Engineer: A cysteine lies among the helical residues of one surface of our target, chemotaxis protein CheX from Planctomycetota.

The target sequence is: MCPNPLPTLSTVEKMMHCLLGDQVAAKTSAPGPDLTKPHVVASYVNDANEVQRILVCDLGLANSMGAAMSMIPASVANDATKAGIVAQNIESNLGEVLNICVNLFTEDSTDRLTYSNLKICSPKDPAPAVKQSVKFALDIPRYTGGSLLAGSV

The starting nanobody is: EVQLVESGGGLVQAGDSLRLSCTASGRTSGILQMAWFRQAPGKEREFVSVIRWLSGRADYADSVRGRFSISADSAKNTVYLQMNSLKPEDTAVYYCAVFRRGLRLGDITVENVDHWGQGTQVTVSS

A model of the two together, with the target as the first chain:
């Protein structure tokens, strides 16, 4: 049995309902986040501080999730995405979302993982060395949404 | 702020059943686990049961395992505790608790609760 299985579509959608509202929709997506554009990588570590799981969000999704958490206007999120950044007034919210998202990997597992950090990555950064992954597109009403990858490393 | 309202408590005879409910309202986004704790007169508040929103998986204190059953209706932000085969030792104020973090069972403790309900009295006479 895998200690921390990758999330199913149902698990991702239910998590987003708990965080962002019951009208958020998820679907499987053949192309994950476009790593040729700015994106966010969240890392989840075991007790030995070794990365075991990651989430990758395109920047639109990252700004959308953080904005939706506290109803920040979509224009603020969209402007930040166009500027290639996570907006300052969104960043704390995004960290909270990604911290809670450790439960995409652990709710049905005996092994503990802890959210370690997020990193805003550019195309110049090395691509994550992902072993297995699942990919989703998220539709967040009133926001742009975007693509999510959940991976083992 | 989240508000938790417990109901269903009362006075019953040993061997009877009761069903408690707890409904969350207000700031309910990000609730990942809901639990029941209880406090008998002169004792510390203790864990009874927890349910995880994502999986529906439940866990129980050894003293209630096999007699109590926790369930949830996530559409109503409500958790239920079905208490069967009640004993005088189950007499306590029962508190609903929420966690905004996905905690392992060992971390489902009084100190880690994010918000408490006001409690509902359950009294089991012999």
């Amino acid at each position: 049995m895998c200690p921390n299985p990758l999330p199913t579509l149902s698990t991702v959608e239910k998590m987003m309902h708990c965080l962002l509202g019951d009208q958020v929709a998820a679907k499987t997506s053949a192309p994950g986040p476009d790593l040729t554009k700015p994106h966010v990588v969240a890392s989840y570590v075991n007790d030995a501080n070794e990365v075991q799981r990651i989430l990758v969000c395109d920047l639109g999704l990252a700004n959308s999730m953080g904005a939706a958490m506290s109803m920040i206007p979509a224009s603020v999120a969209n402007d930040a995405t166009k500027a290639g950044i996570v907006a300052q007034n969104i960043e704390s919210n995004l960290g909270e979302v990604l911290n809670i998202c450790v439960n995409l990997f652990t709710e049905d597992s005996t092994d503990r993982l802890t959210y370690s950090n997020l990193k805003i990555c550019s195309p110049k950064d090395p691509a994550p060395a992902v072993k297995q992954s699942v990919k989703f597109a998220l539709d967040i009403p009133r926001y742009t949404g975007g693509s999510l990858l959940a991976g083992s490393v | 702020e989240v508000q938790l309202v417990e109901s269903g408590g009362g006075l019953v005879q040993a061997g009877d059943s009761l069903r408690l409910s707890c409904t969350a309202s207000g700031r309910t986004s990000g609730i990942l686990q809901m639990a029941w704790f209880r406090q008998a007169p002169g004792k510390e508040r203790e864990f009874v049961s927890v349910i995880r929103w994502l999986s529906g998986r439940a866990d129980y204190a050894d003293s209630v395992r096999g007699r109590f059953s926790i369930s949830a209706d996530s559409a109503k932000n409500t958790v239920y505790l079905q208490m069967n085969s009640l004993k005088p030792e189950d007499t306590a104020v029962y508190y609903c608790a929420v966690f905004r973090r996905g905690l392992r069972l060992g971390d489902i403790t009084v100190e880690n609760v994010d918000h408490w309900g006001q409690g509902t009295q359950v009294t089991v006479s012999s």

What kind of evidence do we have?

Analyst: Every structure and outcome here is computed, not measured. Numbering runs sequentially along each chain, with no antibody scheme. Each step modifies the incumbent, the best design so far.

Engineer: What does S55T do in the binder's CDR2?

Analyst: Predicted binding is about the same, so the starting design stays. Neither version has a reliable pose in which to judge the added methyl group.

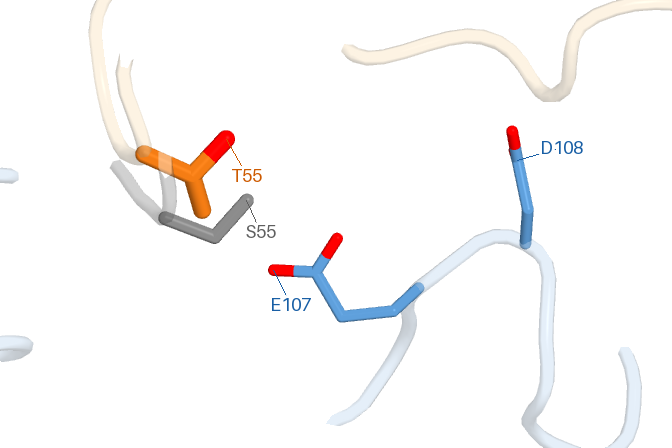
S55T near target Glu107 and Asp108, with the old side chain gray, the new one orange and target residues blue. The close-ups each come from a single predicted structure, whose polar contacts are dashed; the text follows the consensus of the predictions, so the two can differ.

Engineer: And L32V, in CDR1?

Analyst: It is predicted to diminish binding. Valine is shorter than leucine, but with both placements uncertain, contacts cannot explain the loss.

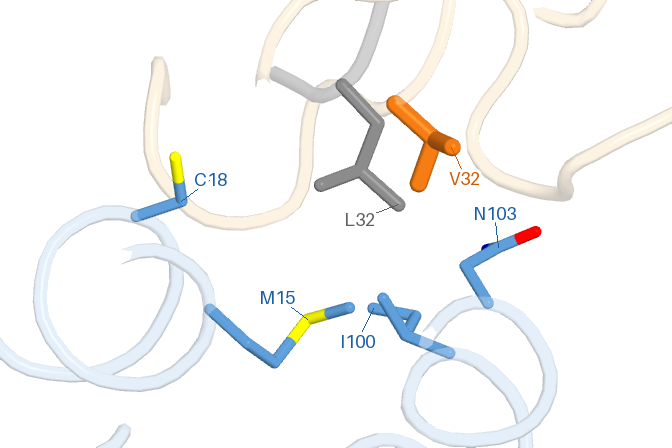
L32V with target Met15, Cys18, Ile100 and Asn103.

Engineer: How does R104Y fare in CDR3?

Analyst: Predicted binding is weaker. An aromatic ring replaces a positive charge, and the nanobody still has no dependable pose.

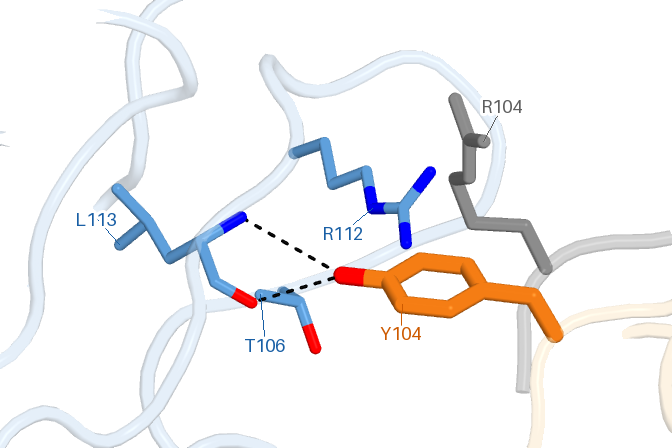
R104Y with target Thr106, Arg112 and Leu113.

Engineer: What about G102S, in the same loop?

Analyst: This substitution is also predicted to diminish binding. Again the placement is too uncertain to say why, and the starting design remains the incumbent.

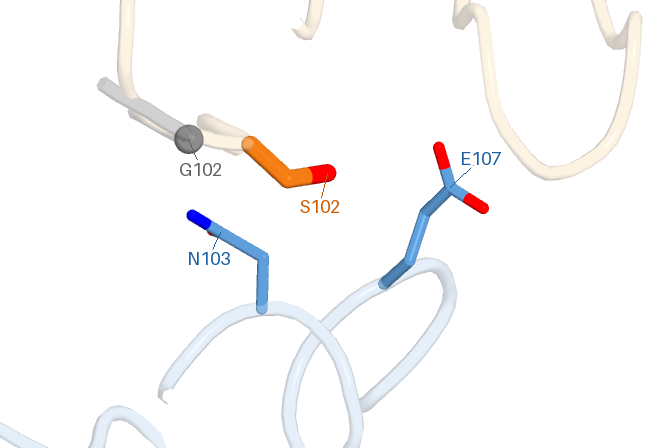
G102S with target Asn103 and Glu107.

Engineer: Suppose W53R, A58T and G102T come together?

Analyst: Predicted binding is stronger, and this becomes the incumbent, with a credible pose. In CDR2, Arg53 rests against target Cys18, while Thr58 makes no lasting contact. In CDR3, Thr102 packs against target Glu107 and hydrogen-bonds through its backbone to target Asn103. This step alone cannot divide the credit.

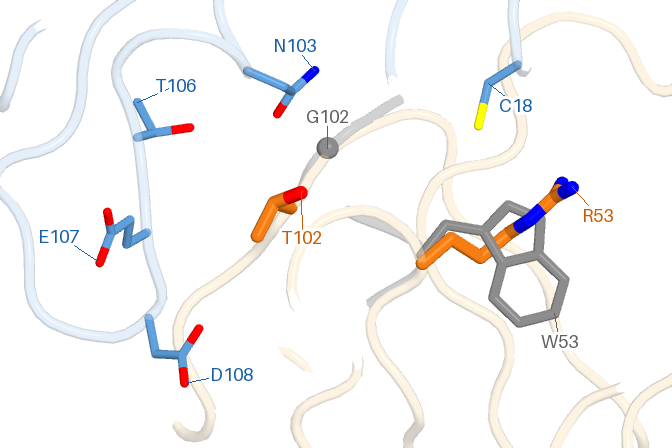
G102T and W53R with target Cys18, Asn103, Thr106, Glu107 and Asp108.

Engineer: What happens with T102G alone?

Analyst: The reversal is predicted to diminish binding, and the pose becomes uncertain. So Thr102 matters in this background, and it stays. Glycine has no side chain to lay against target Glu107, and its flexibility may loosen the backbone bond to Asn103.

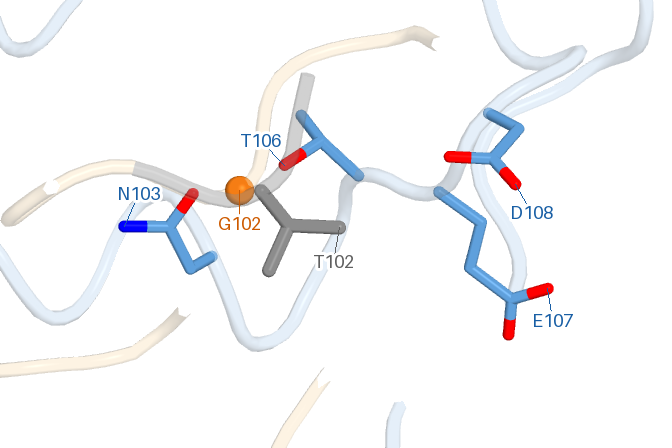
T102G with target Asn103, Thr106, Glu107 and Asp108.

Engineer: What does L32Y do?

Analyst: Predicted binding is far weaker. The binder's Leu32 nestles against target Met15, Cys18, Ile100 and Asn103, whereas tyrosine leaves no trustworthy pose. Its large ring and hydroxyl probably fit this mostly nonpolar patch poorly.

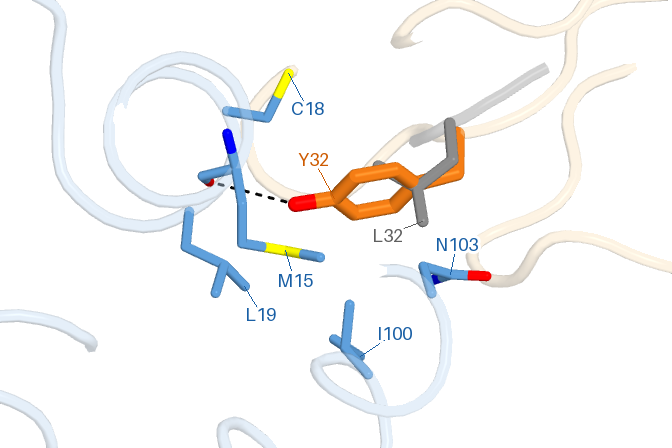
L32Y with target Met15, Cys18, Leu19, Ile100 and Asn103.

Engineer: And S29F, also in CDR1?

Analyst: It is predicted to boost binding, so Phe29 joins the incumbent. Serine hydrogen-bonds to the backbone of target Leu19. Phenylalanine gives that up to lie against target Leu19, Met69 and Ile100. Covering those hydrophobic side chains seems worth more than the polar bond.

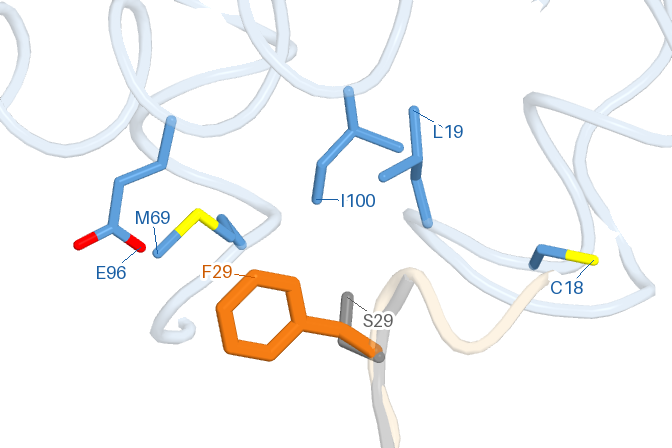
S29F with target Cys18, Leu19, Met69, Glu96 and Ile100.

Engineer: Next door, what about G30R?

Analyst: Predicted binding falls sharply. The binder's Gly30 forms a backbone-to-backbone hydrogen bond with target Cys18, and with arginine the pose is no longer dependable. Such a close approach may leave no room for a long side chain.

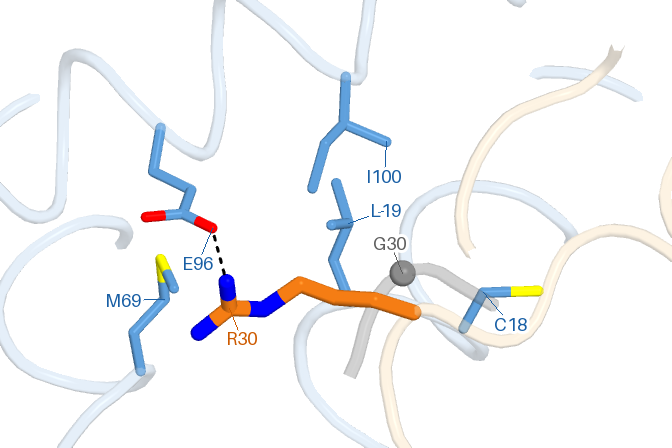
G30R with target Cys18, Leu19, Met69, Glu96 and Ile100.

Engineer: How does L32A compare with the incumbent?

Analyst: Its predicted binding is much weaker, with no settled pose. A lone methyl group probably cannot replace leucine's packing against target Met15, Cys18 and Asn103.

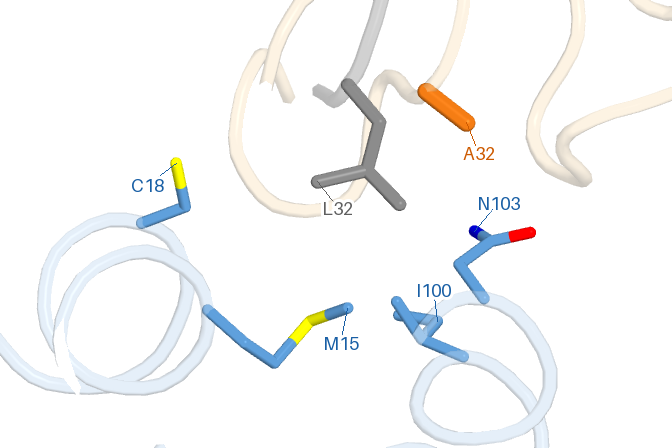
L32A with target Met15, Cys18, Ile100 and Asn103.

Engineer: What does S55Y bring to CDR2?

Analyst: It is predicted to diminish binding. Serine has no persistent contact here, while tyrosine touches target Thr11, Glu107 and Asp108, hydrogen-bonds to the backbone of Leu104, and bonds through its own backbone to Glu107. The binder's Arg52 and Leu54 also gain contacts with Glu107. Those additions do not explain the loss, and Ser55 stays.

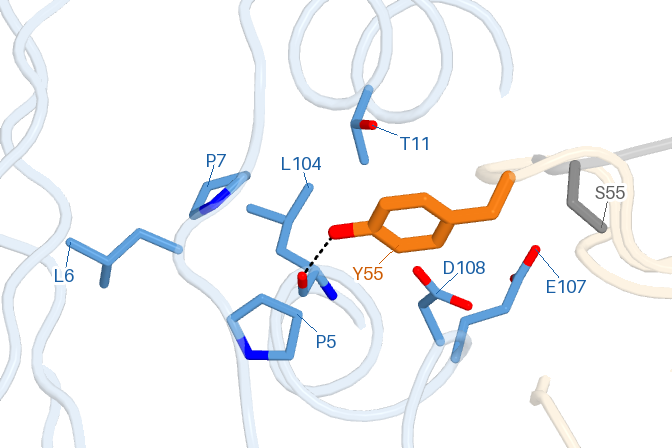
S55Y with target Pro5, Leu6, Pro7, Thr11, Leu104, Glu107 and Asp108.

Engineer: What about G30A, L32M and R57P together?

Analyst: Predicted binding is far weaker, and the pose turns unreliable. Gly30's bond to target Cys18, Leu32's packing and the salt bridge from CDR2's Arg57 to target Asp108 are all disturbed at once. Proline cannot form that bridge, but no single substitution can be blamed.

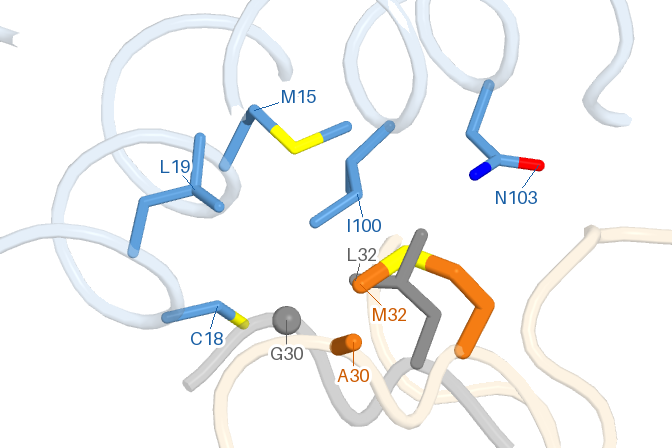
L32M and G30A with target Met15, Cys18, Leu19, Ile100 and Asn103.

Engineer: And T28I, in CDR1?

Analyst: Predicted binding is essentially unchanged, so the incumbent stands. Threonine only grazes target Cys18, and isoleucine finds no regular partner, which suggests this side chain contributes little.

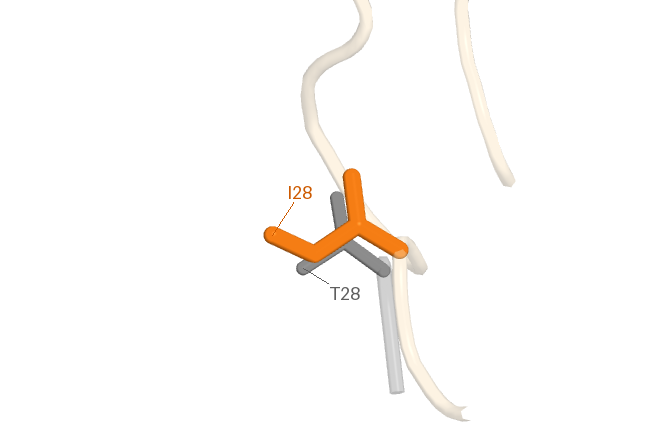
T28I, with no target residue close enough to be drawn.

Engineer: What follows from F29G?

Analyst: Weaker predicted binding. The ring's packing on target Leu19, Met69 and Ile100 disappears, and glycine merely brushes Cys18 and Leu19. Like the comparison with serine, this argues for keeping a large hydrophobic side chain here.

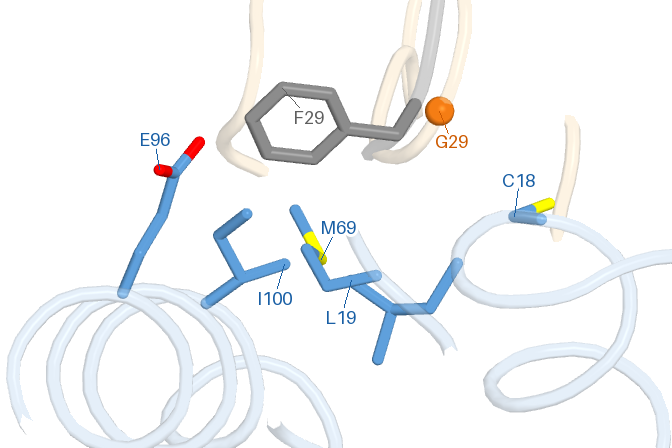
F29G with target Cys18, Leu19, Met69, Glu96 and Ile100.

Engineer: What does L32V do on the present incumbent?

Analyst: It is predicted to boost binding greatly, and it is kept. Valine meets the same target residues as leucine: Met15, Cys18 and Asn103. Elsewhere in the binder, Arg52 gains packing on target Glu107, Arg100 gains a backbone hydrogen bond to target Asn103, and Leu54 trades its packing and backbone bond with target Lys14 for packing on Thr11. The shorter branched side chain may let the loops settle differently. The same substitution diminishes predicted binding in the starting design, so its benefit evidently depends on the intervening changes.

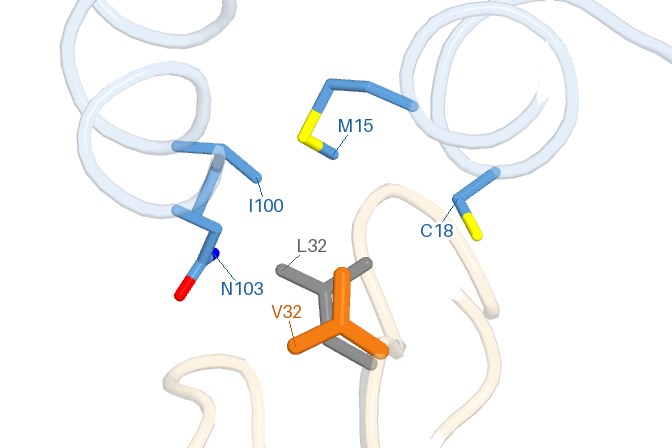
L32V with target Met15, Cys18, Ile100 and Asn103.

Engineer: Which design is best overall?

Analyst: This one, carrying S29F, L32V, W53R, A58T and G102T. Its predicted binding is far stronger than the starting design's, and its interface is modelled with confidence.

Its sequence is: EVQLVESGGGLVQAGDSLRLSCTASGRTFGIVQMAWFRQAPGKEREFVSVIRRLSGRTDYADSVRGRFSISADSAKNTVYLQMNSLKPEDTAVYYCAVFRRTLRLGDITVENVDHWGQGTQVTVSS

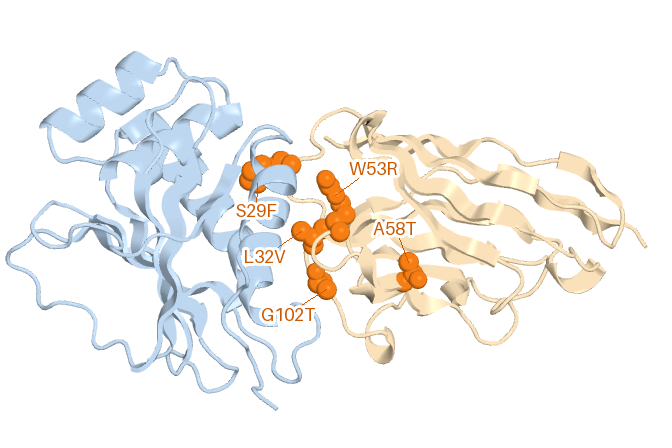
The final complex, with the target pale blue, the binder pale orange and side chains that differ from the start as orange spheres.

Engineer: So what does this target want from a binder?

Analyst: The predictions favor hydrophobic cover from CDR1. The binder's Phe29 lies across target Leu19, Met69, Glu96, Val97 and Ile100, Gly30 bonds to the backbone of Cys18, and compact Val32 fits against Met15, Cys18 and Asn103. In CDR3, they favor threonine at 102, which hydrogen-bonds to target Asn103 and Glu107.

Around this core, the binder's Arg27 and Arg57 form salt bridges with target Glu96 and Asp108 respectively, and Ser55 now hydrogen-bonds to Glu107. Binder Arg53 and Leu54 add packing, while Arg100 and Arg101 bond to target Asn103 and Asn99. No step isolates the value of those arginines or Leu54.

The predictions argue against serine or glycine at 29, arginine at 30, tyrosine or alanine at 32, tyrosine at 55 and glycine at 102. They favor side chains sized to their place, since extra contacts alone need not strengthen predicted binding.